Engineer: The target is pseudouridine synthase from Umboniibacter: MDRWLAEHSNLSRSEAKAAVRAKRVKVDCHLAISASQKVDSEAVILVDNELVAIRVPQYVMLHKPLGVICATIDGLHQTVIDLLPPAFKTLHPVGRLDKETTGLVILTDDGQWSHRVAHPKYNCEKRYLVTTKWPIPEATIERLLAGVVLRDDPTPVAAKSIDRLADNQLMITISEGRYHQVRRMIAACENRVMQLHRTNIGSLELDISEGEWRQLTPEEVSSLA

The starting minibinder is: SADDALVRLIRELIRMMPNFRGDTPGYARYLDRRAREFNARYRSIYVIAWIDGNYYMRLRVTR

The two are predicted to dock like this:
Amino acid sequence: MDRWLAEHSNLSRSEAKAAVRAKRVKVDCHLAISASQKVDSEAVILVDNELVAIRVPQYVMLHKPLGVICATIDGLHQTVIDLLPPAFKTLHPVGRLDKETTGLVILTDDGQWSHRVAHPKYNCEKRYLVTTKWPIPEATIERLLAGVVLRDDPTPVAAKSIDRLADNQLMITISEGRYHQVRRMIAACENRVMQLHRTNIGSLELDISEGEWRQLTPEEVSSLA
Amino acid sequence: SADDALVRLIRELIRMMPNFRGDTPGYARYLDRRAREFNARYRSIYVIAWIDGNYYMRLRVTR
Repeated sequence: MDRWLAEHSNLSRSEAKAAVRAKRVKVDCHLAISASQKVDSEAVILVDNELVAIRVPQYVMLHKPLGVICATIDGLHQTVIDLLPPAFKTLHPVGRLDKETTGLVILTDDGQWSHRVAHPKYNCEKRYLVTTKWPIPEATIERLLAGVVLRDDPTPVAAKSIDRLADNQLMITISEGRYHQVRRMIAACENRVMQLHRTNIGSLELDISEGEWRQLTPEEVSSLA
Repeated sequence: SADDALVRLIRELIRMMPNFRGDTPGYARYLDRRAREFNARYRSIYVIAWIDGNYYMRLRVTR
């Protein structure tokens, strides 16, 4: 309980312990017995007859730069959390981009919403700008749309749509999220990804400069989950 | 009892939060309305306070 109060209120862990000793904490209308008391996920916890917190969930887009990882903590690399204000330290990435991939990342503290956006069974479409080492023949685009077999994965995977932008550039839409999927699809076509940039997650389009962040609008949040 | 009703209210407020995803002003209006209804029924003074990006529901008694 004391750790929970420190995470969800303005109390430190020591202040939470003091509050319990002072009979200021209630669990479901009953005085808390101890600061180490276990509480279930549905428990209503009050301090001084006030709700500890109803924290309003946050929904943020970030334009992830190169070299930043999608993790909450890392001793060696800058994380997506490090690029956000301190108030957002409790957010987690919704899905992940590789360290060498740039573009759209969503972060939130709404776990149920995050699950509905990221879980494979919902098949959220993602769109990427792909720059390849060599020119991309039209036959390669046809293969990517028809389906390719990835190394170590017997089930073929197909792009949902492809738009050619240049000899070595495609806009590719996928509805799956296999490990390094776009890079592996291009590799299966005897080419190599040199730059990979995510522009869309579902209906959400990246519209901010590299390294910037903004909150999602209510319409954006509701459209995704 | 009033204590039981308070617990049920708070649980409902938390359960309703997903209907207001990304709509902080709408959720604030909903919280305020429910607090006023509770106060009228149970003769309490329950106010919503916004502190450092959090909403807090406070019970204030002025009998």

Analyst: All structures here are modeled, so every effect on binding is a prediction rather than a measurement.

Engineer: Does R21S+Y27R+M57L cost us any predicted binding?

Analyst: Yes, binding is lost relative to the start, which stays the reference. Binder Arg21 had a salt bridge to target Asp110, and binder Tyr27 lay against target Ile54 and Val56. The mutant has no reliable placement, so I cannot apportion blame.

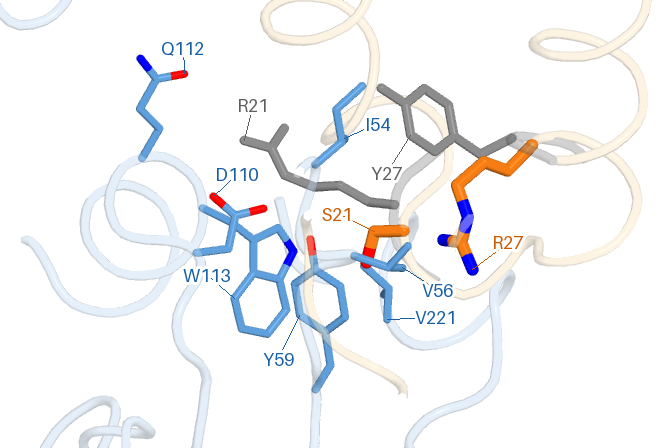
R21S+Y27R on the earlier pose near target Ile54, Val56 and Asp110, with old side chains gray, new ones orange and target residues blue. Throughout, dashed lines are the polar contacts of just the one model drawn; some don't hold up in repeat predictions, and the text doesn't count them.

Engineer: Is predicted binding lower or higher after S44G+Y56F+M57L?

Analyst: Much higher, and this becomes the reference. Binder Leu57 nestles against target Leu51 and Ile54 and forms a backbone hydrogen bond with Ile54, whereas methionine only grazed Leu51. The binder's ring at 56 trades target Val52 for Arg55, while its Gly44 makes no lasting contact. Snugger strand pairing may explain the gain, though no mutation is isolated.

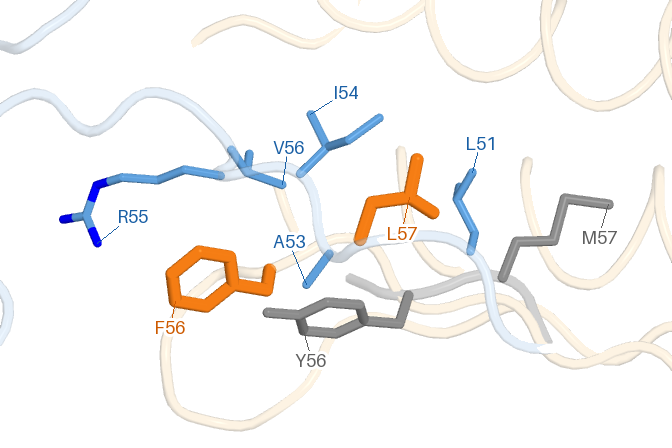
Y56F+M57L beside target Leu51, Ala53, Ile54 and Arg55, with the old binder overlaid.

Engineer: Would D23N+I51V+F56Y strengthen the modeled grip?

Analyst: No, it weakens it greatly. Binder Tyr56 loses the hold phenylalanine had on target Ala53 and Arg55, and positions 23 and 51 recede from target Pro218 and Val56. Binder Leu59 also unpairs from target Leu51, suggesting a loosened strand.

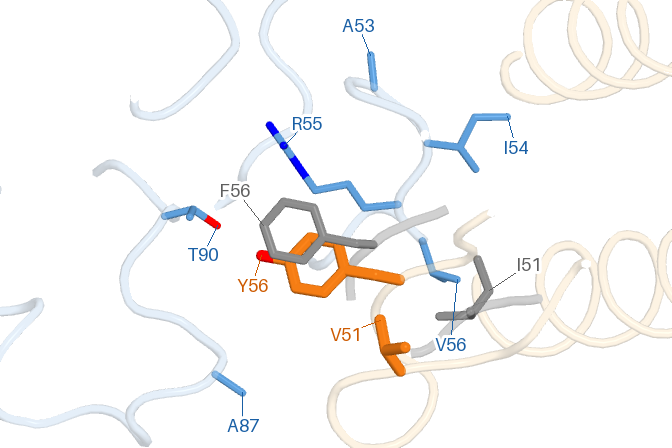
I51V+F56Y near target Ala53, Arg55 and Val56.

Engineer: How does D3E+D23T alter the predicted interaction?

Analyst: It is diminished. Binder Glu3 still meets target Cys29, but binder Thr23 gives up aspartate's contact with target Pro218 and just brushes Leu216. Binder Arg21 loses its salt bridge too, so that loop may sit less well.

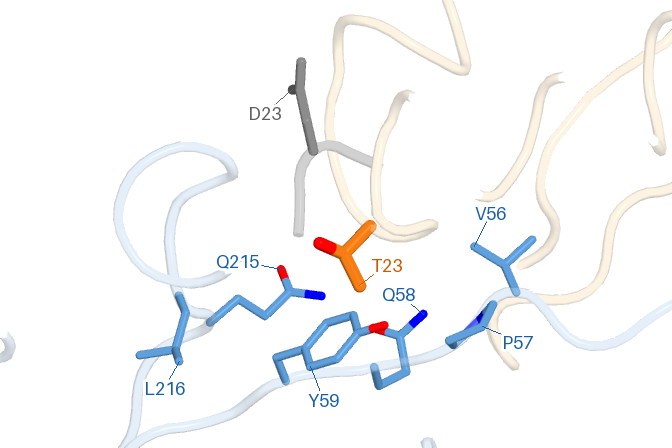
D23T near target Gln215 and Leu216, with the old binder overlaid.

Engineer: Would ordering R21A+G22V+V61S give me a better predicted binder?

Analyst: No, a far worse one, with no dependable pose. Binder Gly22 lay close to target Thr217 and Pro218, where valine may not fit. The mutant also removes binder Arg21's charge and puts a weaker strand former at 61, whose backbone paired with target Asn49.

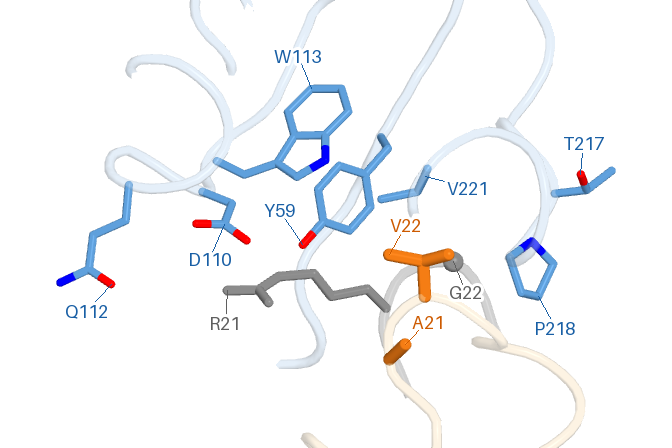
R21A+G22V near target Asp110, Thr217 and Pro218.

Engineer: Is Y55L+R58E+L59F predicted to bind worse than the reference?

Analyst: Yes, it binds worse. Binder Glu58 faces target Glu50 with a like charge where arginine made a salt bridge, which probably hurts. Binder Leu55 loses tyrosine's contact with target Phe88, while binder Phe59 keeps leucine's hold on target Leu51.

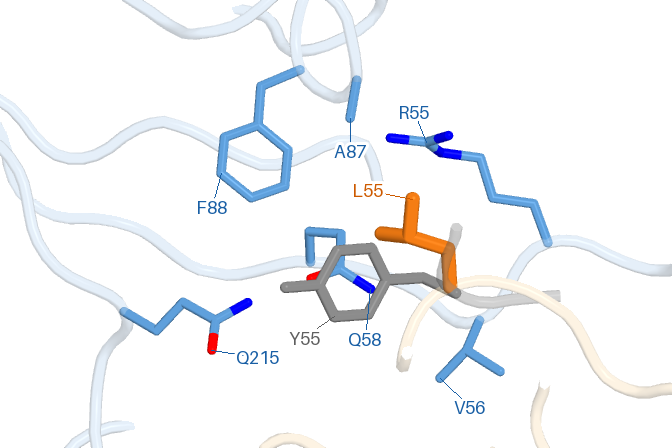
Y55L beside target Val56, Gln58 and Phe88.

Engineer: Does R15E+R21Y+D23Y cost anything in predicted binding?

Analyst: Yes, a great deal, and the binder shifts. Its Tyr21 moves to target Thr217 and Pro218, leaving Asp110, while its Tyr23 leaves Pro218 and skims Gln215. Two new rings may be too bulky for this loop. Binder position 15 has no stable contact either way.

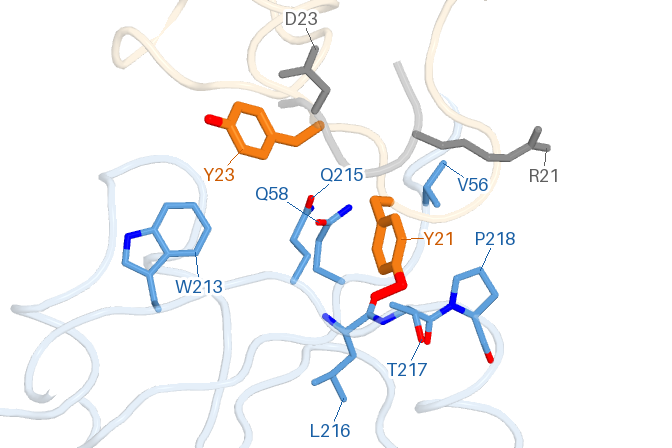
R21Y+D23Y near target Gln215, Thr217 and Pro218, with the old binder overlaid.

Engineer: Is modeled binding lower or higher after I10L+R60K?

Analyst: Much lower. Binder Leu10 touches target Val44 and Leu51 as isoleucine did, but binder Lys60 drops arginine's salt bridge to target Glu50. Binder Tyr55 also loses its backbone bond to target Val56. Even conservative swaps can apparently disturb distant pairing.

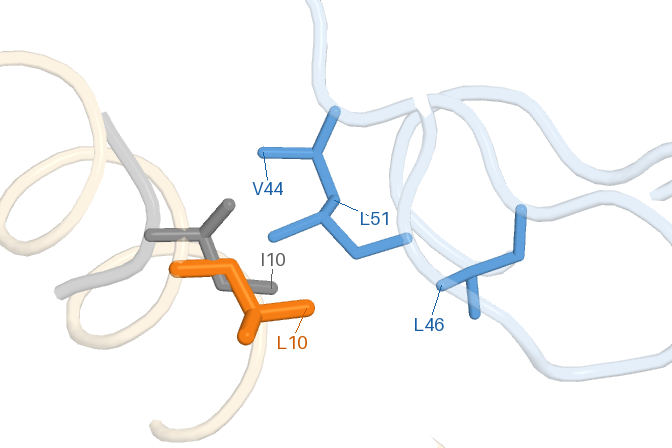
I10L against target Val44, Leu46 and Leu51.

Engineer: Would L6W+R15H tighten the predicted grip?

Analyst: No, it weakens it. Binder Trp6 keeps leucine's contact with target Cys29 and adds Leu46, and binder His15 now grazes target Glu42. These added contacts do not explain the decline.

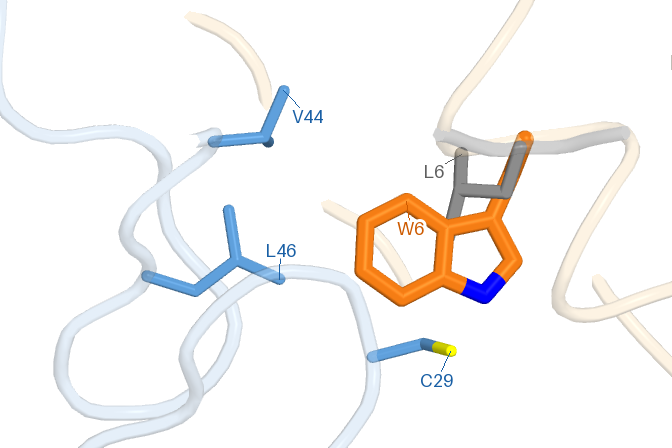
L6W near target Cys29, Val44 and Leu46.

Engineer: What does V7T+M17Q do to the modeled interaction?

Analyst: It is sharply diminished, leaving no trustworthy pose. Binder Val7 rested on target Asp28 and Cys29, and binder Met17 on target Val56 and Pro57. Both replacements add polarity, which plausibly spoils the helix's hydrophobic face.

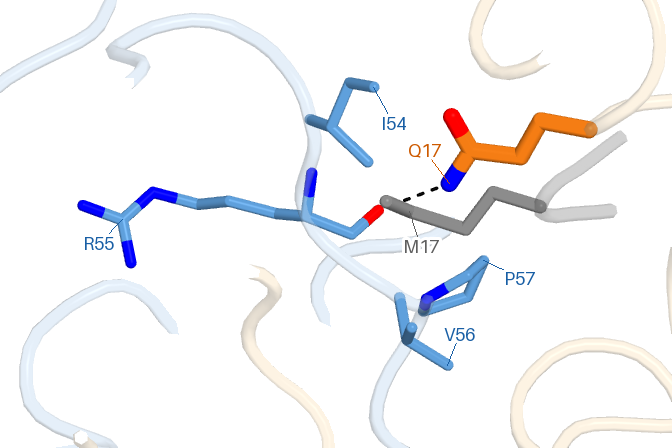
M17Q near target Ile54, Val56 and Pro57.

Engineer: Should I expect a better binder from V7T+R11M+G22F?

Analyst: No, a much worse one is predicted, with its placement unresolved. Methionine cannot replace binder Arg11's salt bridge to target Asp28, and a ring at binder position 22 may crowd target Pro218. V7T recurs, again with other possible culprits.

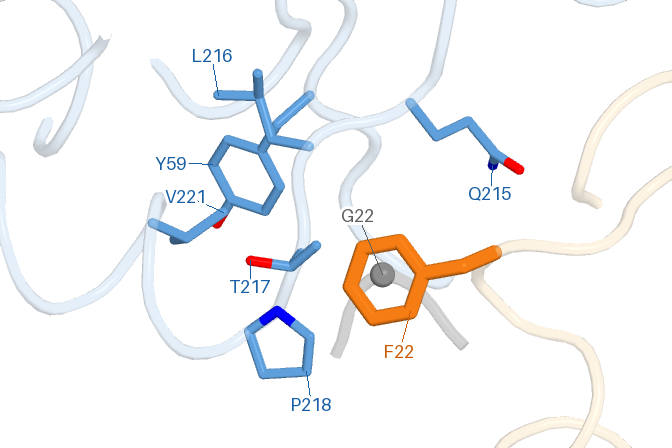
G22F near target Tyr59, Thr217 and Pro218.

Engineer: Is R15W+Y27F+R58L a worse binder than the reference in the models?

Analyst: Yes, far worse, and no convincing pose emerges. Leucine removes the charge that paired binder Arg58 with target Glu50, a plausible cause. However, binder Tyr27, which lay on target Val56, also loses its hydroxyl, and position 15 gains a large hydrophobic ring.

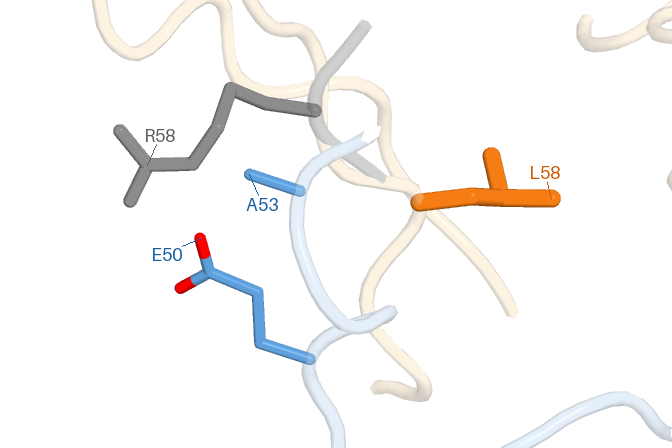
R58L on the earlier pose beside target Glu50 and Ala53.

Engineer: Does R21P+Y46R cost us predicted binding?

Analyst: No, it gains binding and becomes the reference. Binder Pro21 only lightly touches the target, giving up the Asp110 salt bridge, so that bridge is dispensable here. Binder position 46 stays off the interface. Binder Thr24 and Asn54 gain hydrogen bonds to target Gln58 and Arg55. Proline may stiffen the loop helpfully, but either mutation could be responsible.

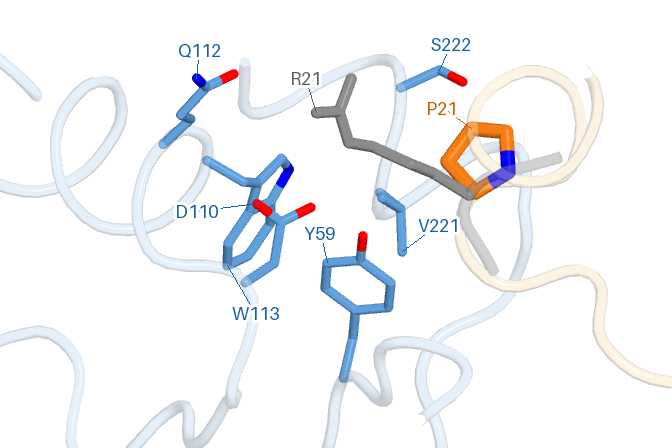
R21P near target Tyr59, Asp110, Val221 and Ser222.

Engineer: Is predicted binding lower or higher after Y55G+F56N+L57M?

Analyst: Much lower. Binder Gly55 loses tyrosine's packing on target Gln58, Ala87 and Phe88 and its hydrogen bond to Gln215. Binder Asn56 retains only target Ala53, while binder Met57 still holds target Ile54. Backbone bonds at binder positions 55 and 57 survive, suggesting that pairing needs side-chain support.

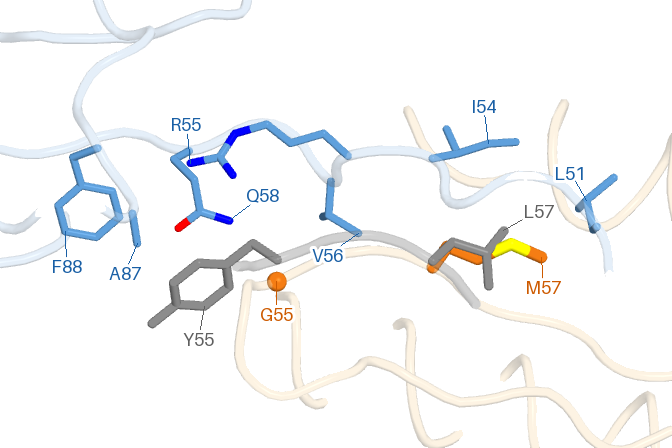
Y55G+L57M near target Ile54, Val56, Gln58 and Phe88.

Engineer: Would R11Y+F56V+L57M strengthen the computed grip?

Analyst: No, it weakens it. Binder Tyr11 hydrogen-bonds to target Glu42 but lacks arginine's salt bridge to Asp28. Binder Val56, shorter than phenylalanine, no longer reaches target Ile54 or Arg55, and binder Met57 packs against target Leu51 instead of Ile54. Any of these may contribute.

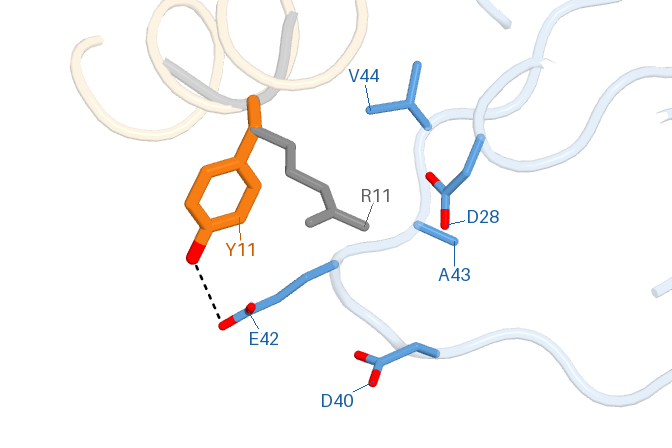
R11Y near target Asp28, Glu42 and Val44.

Engineer: How does N19D+F56Y change the predicted interaction?

Analyst: It is essentially unaltered, and the reference stays. Binder position 19 has no persistent contact, and binder Tyr56 covers target Ala53, Ile54 and Arg55 as phenylalanine does. Either ring seems acceptable here, so the hydroxyl alone may not explain the drop with D23N+I51V+F56Y.

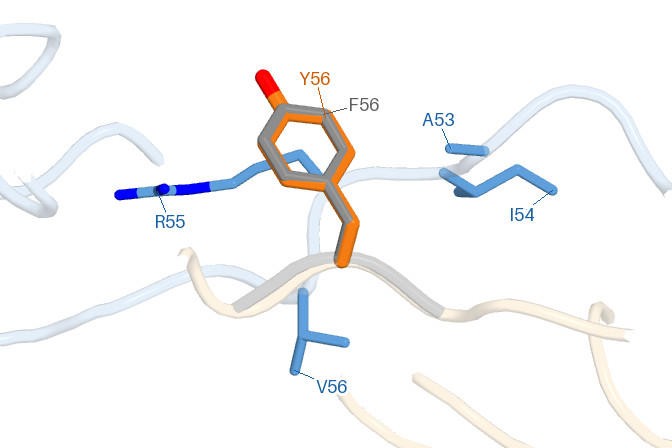
F56Y against target Ala53, Ile54 and Arg55.

Engineer: Would ordering D3A+Y55N+F56Y give me a better predicted binder?

Analyst: No, a worse one. Binder Ala3 and Tyr56 preserve the old contacts, but binder Asn55 loses target Ala87, Phe88 and Gln215. Since F56Y was just tolerated, the missing ring at 55 is the likeliest cause.

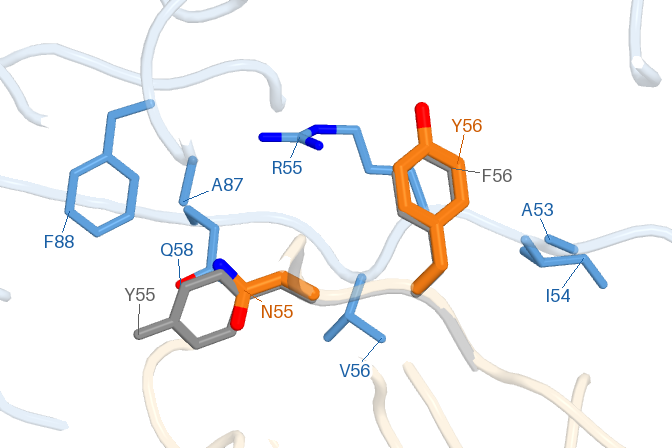
Y55N+F56Y near target Arg55, Gln58, Ala87 and Phe88.

Engineer: Is D3E+N54S expected to bind worse than the reference?

Analyst: No, about the same, so it is not kept. Binder Glu3 still touches target Cys29, and binder Ser54 keeps the hydrogen bond to target Arg55, which uses the binder's backbone. Tolerating D3E here points toward D23T in the earlier D3E+D23T loss.

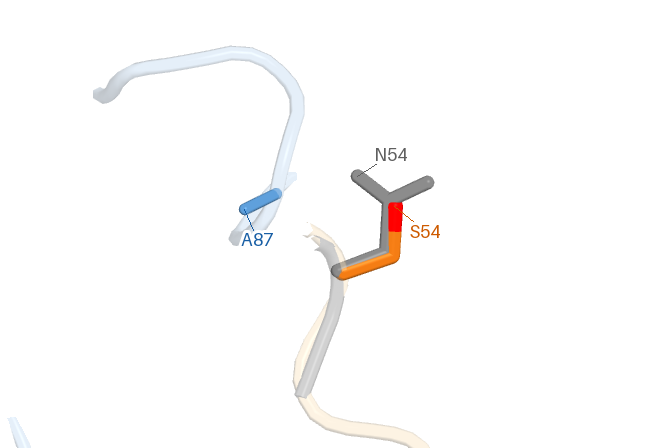
N54S near target Ala87.

Engineer: Which design is best overall, and what does this target want?

Analyst: The best carries S44G+Y56F+M57L and R21P+Y46R, and is predicted to bind far better than the start: SADDALVRLIRELIRMMPNFPGDTPGYARYLDRRAREFNARYRGIRVIAWIDGNYFLRLRVTR

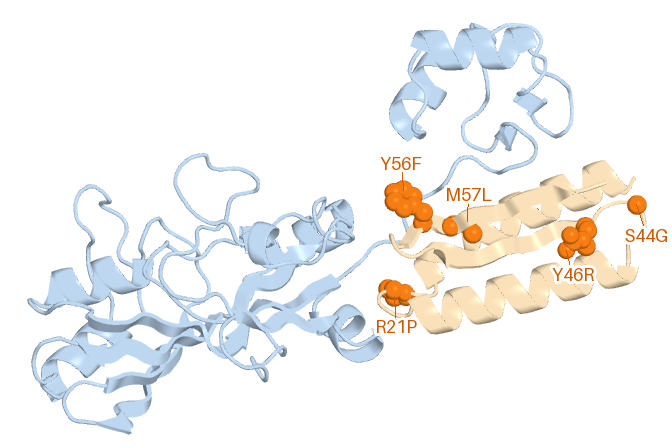
The final complex, with the target pale blue, the binder pale orange and side chains changed from the start as orange spheres.

Analyst: The predictions favor a binder strand, positions 55 to 61, paired with the target's backbone from Asn49 to Val56. On it they favor tyrosine at 55, reaching target Phe88 and Gln215, an aromatic ring at 56, leucines at 57 and 59, and arginines at 58 and 60 facing target Glu50.

The binder's first helix supplies hydrophobic Val7, Ile10, Ile14 and Met17 along target Cys29, Val44, Leu51, Ile54 and Val56, plus Arg11 for target Asp28. The binder's loop fares best with Pro21, Gly22 and Asp23.

Most mutations came in groups, so individual preferences are inferences. The predictions argue against bulk at binder position 22, polar replacements on the helix's hydrophobic face, removing the rings at 55 and 56, and negative charge facing target Glu50.